Scientist: What is the target?

Colleague: An Lrp/AsnC family transcriptional regulator from a Chloroflexota bacterium, possibly just one domain of it. The site spans several strands, neighbouring loops and a helix near the C-terminus.

Scientist: Here is the target sequence: MLDNLDLNIIQILEEDGRQRFVDIAARMGVAEGTIRKRVKKLLDGNIIKIKAYPNPKRLGFNVIAVMGLQVQMSALRHVAQILEAKPSVQWLAFVTGRYDMLALVIEKTTEDLSRFIEREISAIPSITKTETFINLDVVKGLMSNTIGLIESLKTAKR

And the starting minibinder, our first reference: DDDKNYQLFMMRSEESGALLVMIYDKKTGRLYFFVLSEKERKEYEEAFKKMSPKEVLEFLEKAQQ

Computed backbone of the complex, before any changes:
Amino acid sequence: MLDNLDLNIIQILEEDGRQRFVDIAARMGVAEGTIRKRVKKLLDGNIIKIKAYPNPKRLGFNVIAVMGLQVQMSALRHVAQILEAKPSVQWLAFVTGRYDMLALVIEKTTEDLSRFIEREISAIPSITKTETFINLDVVKGLMSNTIGLIESLKTAKR
Amino acid sequence: DDDKNYQLFMMRSEESGALLVMIYDKKTGRLYFFVLSEKERKEYEEAFKKMSPKEVLEFLEKAQQ
């Protein structure tokens, strides 16, 4: 159903979702109306989505962390409900292995992160162990930065 | 190409020196994670930087057997 023109349009929009149809048409050697029709087809068919993912650093959030949590088994859902309500917790998932939950936490400063842990996490007695991972390093793939991590975690199926 | 569908993220724990390795499969939406001890991190981290995300995933899945 998708042809080479459709695939090229997708690639261009992946690079910059704000590309004007006239500029895409010029790149592809086709009429602007053709591009407009194809992009509408791609959007209406849910083949592509165009979203803004704000850069946390530009909003003053300079600290991104993933927290591994060990939680008493009888309290897993309760702890999840508490954590999901906290503004600093951007993503939360149940996991197996070394931890029972992983949480993506974003704060303005390292002091704010420490205070979040001290005030919000330590106050939950059924959380028996925490470990905090920071210093995002080596990201390979299409979006290799902090925004890519946030997008990937928020779109991951649980 | 299969490698274009995978993203690799690595983060360190200052507390233990451990390494969190996360691999996201964009095609399926599946997220894998692995925690390496400080010893394992020092042994493999530089090698992982030279590997594709899919190769890292296959290596880590095999190593957990």
């Amino acid at each position: 159903m998708l042809d080479n023109l459709d695939l090229n349009i997708i690639q261009i929009l992946e690079e910059d979702g704000r590309q004007r149809f006239v500029d895409i048409a010029a790149r592809m050697g086709v009429a602007e109306g053709t591009i407009r029709k194809r992009v509408k087809k791609l959007l209406d068919g849910n083949i592509i989505k165009i979203k803004a993912y704000p850069n946390p650093k530009r909003l003053g959030f300079n600290v991104i962390a993933v927290m591994g949590l060990q939680v008493q088994m009888s309290a897993l859902r309760h702890v999840a409900q508490i954590l999901e309500a906290k503004p600093s917790v951007q993503w939360l998932a149940f996991v197996t292995g070394r931890y029972d939950m992983l949480a993506l936490v974003i704060e303005k400063t390292t002091e704010d992160l420490s205070r979040f842990i001290e005030r919000e996490i330590s106050a939950i007695p059924s959380i028996t162990k925490t470990e905090t991972f920071i210093n995002l390093d080596v990201v390979k793939g299409l979006m290799s930065n902090t925004i890519g991590l946030i997008e990937s975690l928020k779109t991951a199926k649980r | 190409d299969d490698d274009k569908n995978y993203q690799l993220f690595m983060m360190r724990s200052e507390e233990s020196g451990a390494l969190l390795v996360m691999i996201y499969d964009k095609k399926t939406g599946r997220l894998y994670f692995f925690v390496l001890s400080e010893k394992e991190r020092k042994e493999y981290e530089e090698a992982f930087k030279k590997m594709s995300p899919k190769e890292v995933l296959e290596f880590l899945e095999k190593a957990q057997q």

How do they meet?

Colleague: The binder's first strand pairs with target backbone at I134, D137 and K140. Its sheet covers target V66, W91, V95, L102 and F133, and meets the helix at L149 to A156. Below, positions under 60 are the binder's and higher ones the target's. All structures and binding effects here are calculated, and confirming them would take experiments.

Scientist: What happens with Y6E/M11K/R12H?

Colleague: It is a far poorer predicted binder, with no reliable placement on the target. In the reference, loop residue Y6 only grazes the target, while strand residue R12 pairs with I134 through its backbone. M11 lies against A65, V66, F133, I134 and L136, so burying a charged lysine there is a plausible cause.

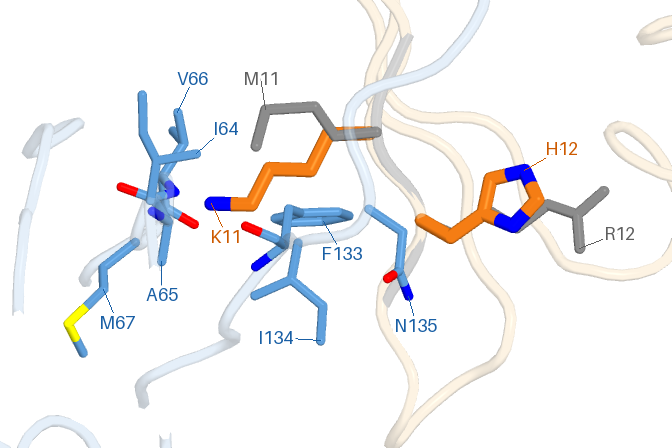
M11K and R12H overlaid on the earlier pose near target V66, F133 and I134, with old side chains gray, new ones orange and target residues blue. Throughout, dashed lines are the polar contacts of just the one model drawn; the description keeps to bonds found in a majority of the models.

Scientist: And E14D/Y24M/K49N?

Colleague: By the model, this mutant is much less likely to bind, and its pose is uncertain. Aspartate shortens the loop side chain resting on target I134. Methionine removes the second strand's ring against S152 and A156, along with its hydrogen bond to T155. Asparagine cannot keep the first helix's salt bridge to D137. Any could matter.

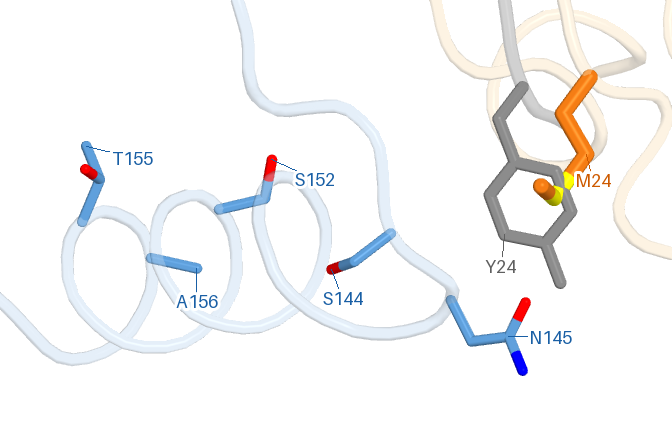
Y24M beside target S152, T155 and A156.

Scientist: How does Q7P/F9W/Y24F fare?

Colleague: It is predicted to improve binding and becomes the reference. Tryptophan keeps the phenylalanine's partners, target L136, G148, L149 and S152, and its larger ring may cover them better. F24 still lies on S152 and A156, and binder M22 gains V66. The hydrogen bonds from Q7 to S152 and Y24 to T155 disappear, with P7 just brushing K140, so they seem dispensable here.

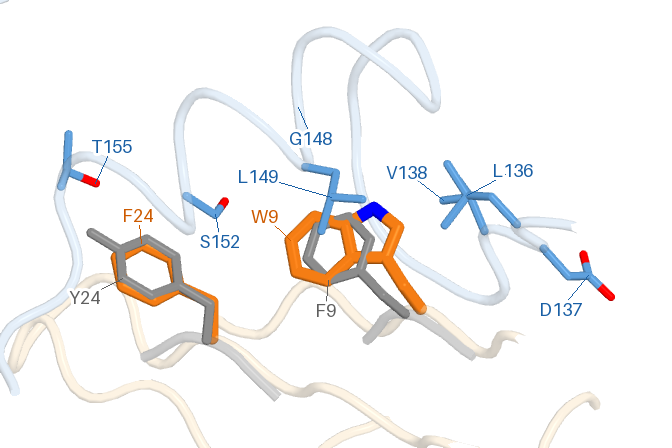
F9W and Y24F with target L136, G148, L149, S152 and T155.

Scientist: What about W9T/L20W/K49L?

Colleague: A large predicted loss, with no trustworthy pose. Threonine offers much less surface to the target helix than W9. On the second strand, tryptophan may crowd the spot where L20 meets V66 and F133. Leucine also removes the charge that K49 pairs with D137.

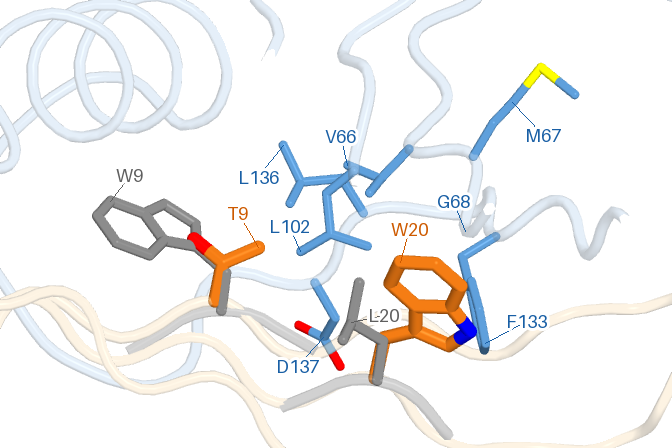
W9T and L20W superposed on the earlier pose, near target V66, F133 and L136.

Scientist: Next is M10N/L31W/P53W.

Colleague: That is far inferior by the score, and the model cannot place it with confidence. M10 pairs with the backbone of target D137 and touches V139, and asparagine is less suited to strands and greasy contacts. L31, on the third strand, fits against W91 and L153, while P53, in the second helix, meets K140. Tryptophan could be too bulky at either.

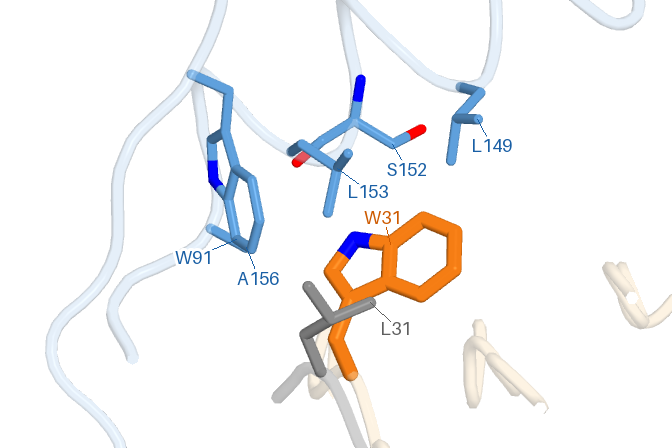
L31W among target W91, L149 and L153.

Scientist: What does S13D/F33K do?

Colleague: It is predicted to impair binding severely, leaving no dependable pose. S13, on the first strand, hydrogen-bonds to target E131, where aspartate would set acid against acid. F33, on the third, covers V95 and L102, an oily patch with little to offer a lysine's charge. Both look unfavorable, but their effects cannot be separated.

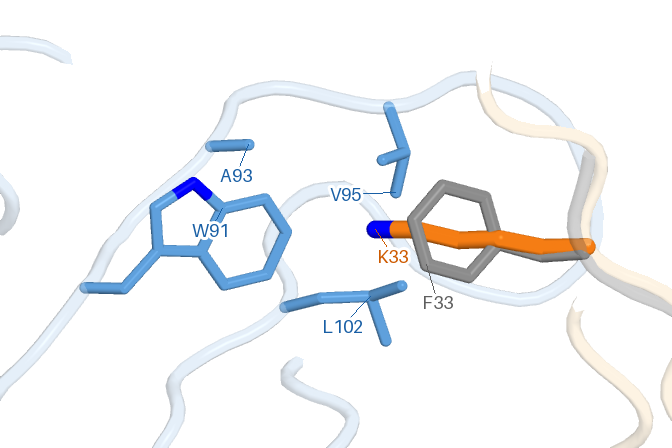
F33K laid onto the earlier pose, beside target V95 and L102.

Scientist: And L8H/E15R/K49Y?

Colleague: The model finds it much less likely to bind and settles on no clear arrangement. Loop residue E15 sits near the like-charged target E131, so arginine might seem attractive. But histidine makes L8's contact with V139 more polar, and tyrosine gives up K49's salt bridge to D137. Any benefit of the charge reversal could be masked.

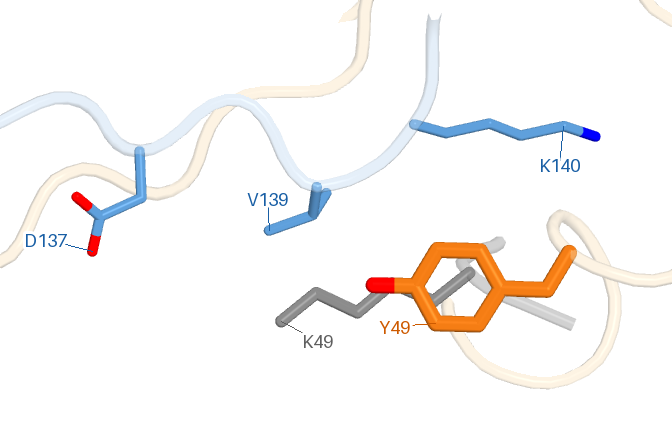
K49Y near target D137, V139 and K140.

Scientist: How about M10S/S16E?

Colleague: This is a much poorer predicted binder, without a credible pose. Loop residue S16 hydrogen-bonds to target E131, which a glutamate would probably repel. Serine at 10 could still pair through its backbone, but offers little to replace methionine's contact with V139.

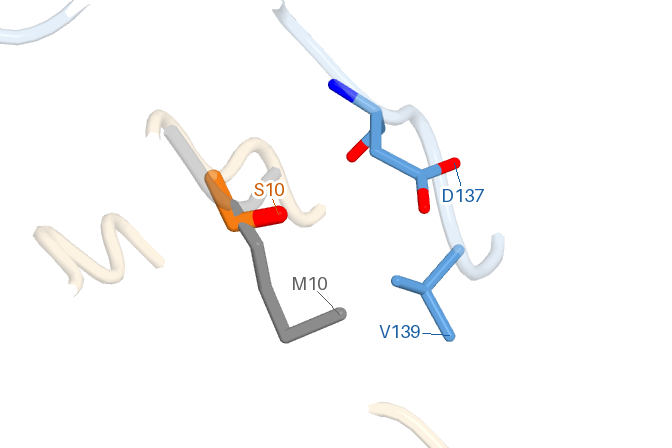
M10S overlaid on the earlier pose, with target D137 and V139.

Scientist: What comes of D3Q/M11I/S13A?

Colleague: A predicted loss, and the binder adopts a different pose. Of the methionine's hydrophobic partners, I11 keeps only target L136, perhaps because it is shorter and branched. A13 still touches F133 but has no hydroxyl for E131. Loop residue D3 only skims K140 and G141, and Q3 makes no lasting contact.

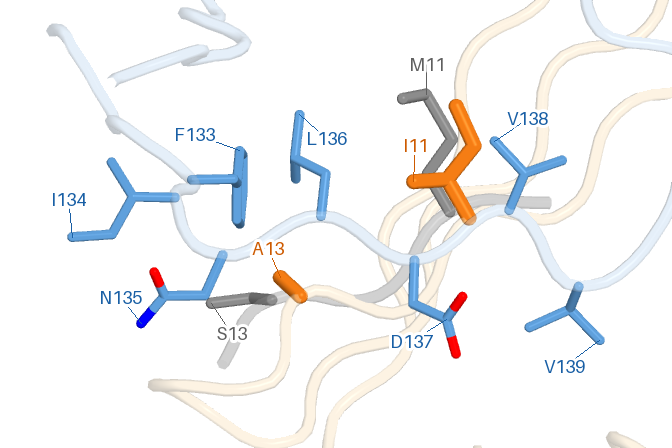
M11I and S13A near target F133, I134 and L136, with the old binder laid onto the new pose.

Scientist: And M11Y/K49L?

Colleague: It is inferior by the score. Tyrosine retains target V66, F133 and I134 and adds N135, but loses A65 and L136. L49 touches K140 with no salt bridge to D137. Binder M10 also loses its backbone pairing with D137, while W9 leaves L136 and M22 leaves V66. The cost might come from a hydroxyl in nonpolar surroundings or from the missing charge.

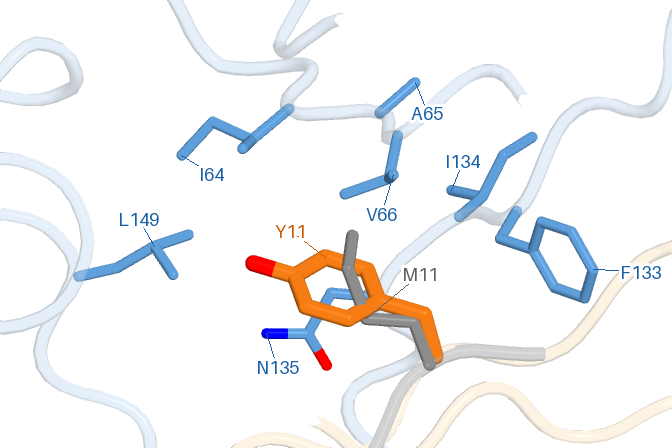
M11Y among target V66, F133, I134 and N135.

Scientist: What about E14M/S16H/L31I?

Colleague: Binding is predicted to be greatly impaired, and the placement is unreliable. Methionine could in principle rest on target I134 as E14 does. Histidine may not reproduce S16's hydrogen bond to E131, and isoleucine changes the shape presented to W91 and L153. The contacts single out no cause.

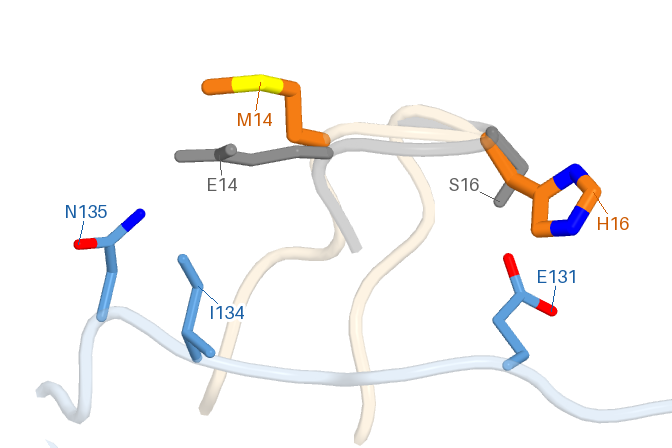
E14M and S16H superposed on the earlier pose, near target E131 and I134.

Scientist: How does S16F/L20A compare?

Colleague: It is far less likely to bind, by the model, which gives no firm pose. Phenylalanine cannot donate serine's hydrogen bond to target E131, and alanine probably leaves a gap over V66 and F133.

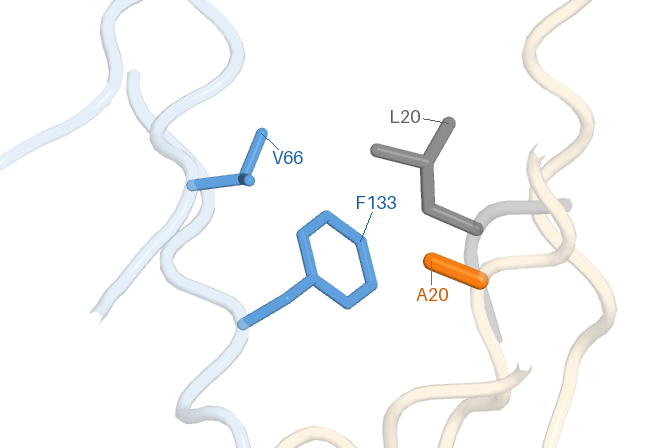
L20A beside target V66 and F133.

Scientist: And W9Y/M10R/M11T?

Colleague: A steep predicted loss, with the binding geometry unresolved. These consecutive replacements all fall on the pairing strand. Tyrosine brings a hydroxyl toward target L136 and L149, arginine puts a charge by V139, and threonine probably falls short of V66 and F133. Together they may leave the strand too polar for this surface.

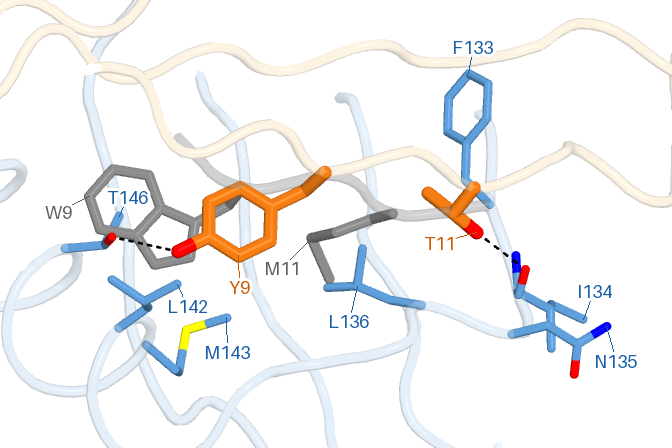
W9Y and M11T with target F133, I134, L136 and T146.

Scientist: What happens with P7D/L20V?

Colleague: It is far inferior by the score, and the pose shifts. D7 gains a hydrogen bond to target N145, and V20 still touches V66 and F133. Binder M11 picks up N135, and F33 picks up V66. But W9 loses L136, G148 and S152, which may outweigh those additions.

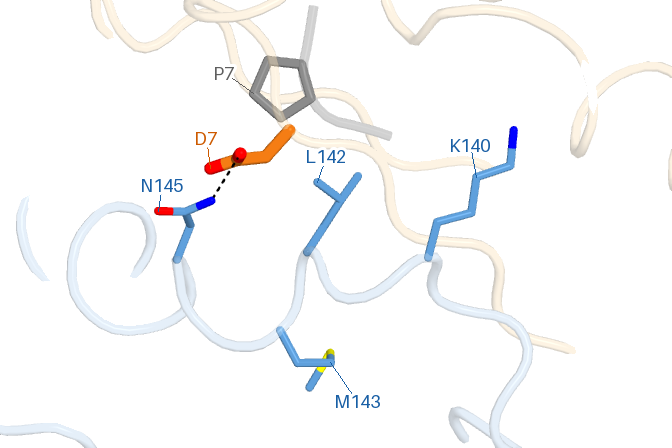
P7D near target K140, M143 and N145.

Scientist: How about M11F/E45L?

Colleague: This mutant is a better predicted binder and takes over as the reference. F11 lies on target V66, F133, I134, N135 and L149, giving up A65 and L136. Leucine removes a first-helix acid near D137, plausibly easing repulsion, though it only grazes L136. Binder M10 trades its backbone pairing with D137 for L136 and also bonds to N135. R12 gains L136, while W9 loses it and M22 loses L149. Compared with tyrosine, a ring without a hydroxyl may suit position 11, but the accompanying replacements differ.

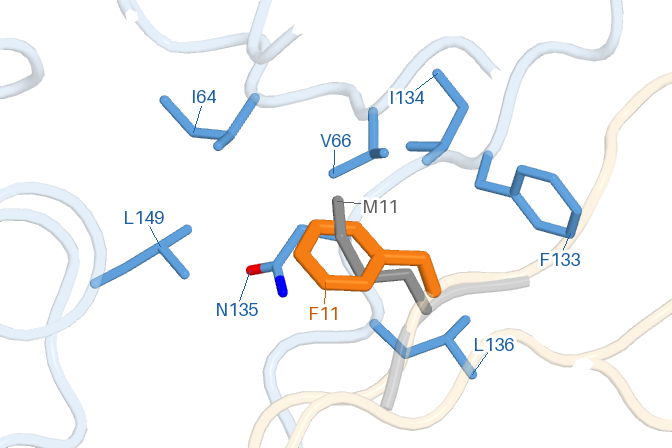
M11F among target V66, F133, I134, N135 and L149.

Scientist: And L8A/W9M/F24Y?

Colleague: A predicted gain, so it is carried forward. Where L8 only brushes target V138 to K140, A8 touches M143 and pairs with the backbone of N145. M9 exchanges G148 and S152 for N135 and T146, keeping L149. Y24 stays on S152 and A156. Binder P7 now meets G148 and L149, and D3 meets L142, while G29 loses its backbone bond to K157, and M51 and P53 let go of K140. Smaller side chains at 8 and 9 may let the target loop settle differently along the strand.

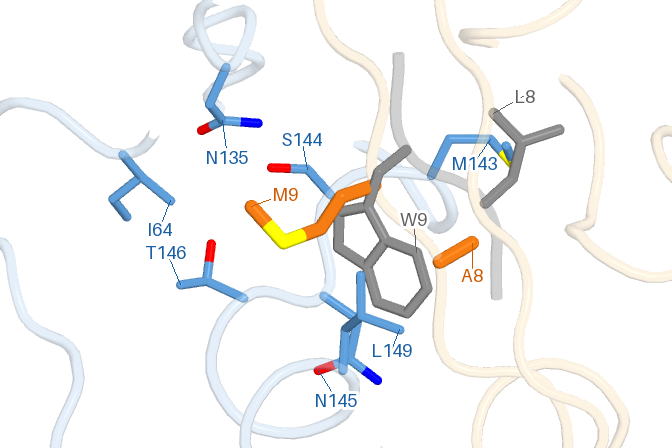
W9M and L8A with target N135, M143, N145, T146 and L149.

Scientist: Which design is best overall?

Colleague: That one, a far better predicted binder than the start, with a confidently modelled interface. It carries Q7P/L8A/F9M/M11F/E45L, and position 24 is tyrosine again.

Its sequence is: DDDKNYPAMMFRSEESGALLVMIYDKKTGRLYFFVLSEKERKEYLEAFKKMSPKEVLEFLEKAQQ

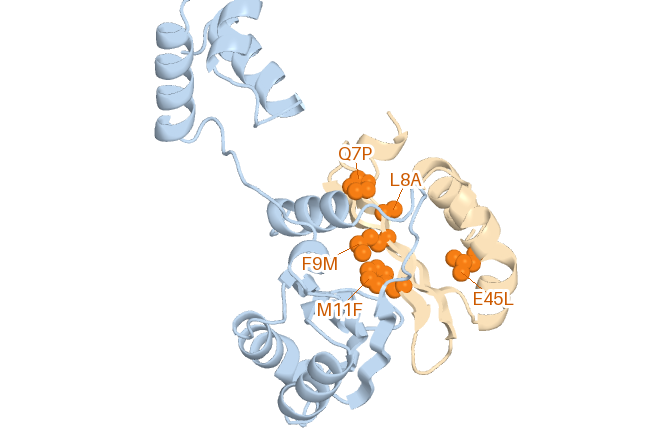
The whole final complex, target pale blue and binder pale orange, with side chains that differ from the start as orange spheres.

Scientist: So what does this target want from a binder?

Colleague: The predictions favor backbone pairing from binder positions 8, 10, 12 and 14 to target N145, L136, I134 and T132, with hydrophobic packing alongside. That means phenylalanine or methionine at 11 over V66 and F133, and a sizeable nonpolar residue at 9 against L149. Alanine at 8 and methionine at 10 suit M143.

Across the sheet, they favor L20 on V66 and F133, M22 and L31 on W91 and L153, F33 on V95 and L102, and an aromatic ring at 24 against the target helix. Serines at 13 and 16 supply hydrogen bonds to E131. The preferred design also has leucine at 45 and keeps K49, though without its salt bridge.

The predictions argue against charged or polar groups on the hydrophobic patches, additional acids beside E131, and resizing L20 or L31. Since every mutant combines replacements, these preferences remain inferences about individual positions.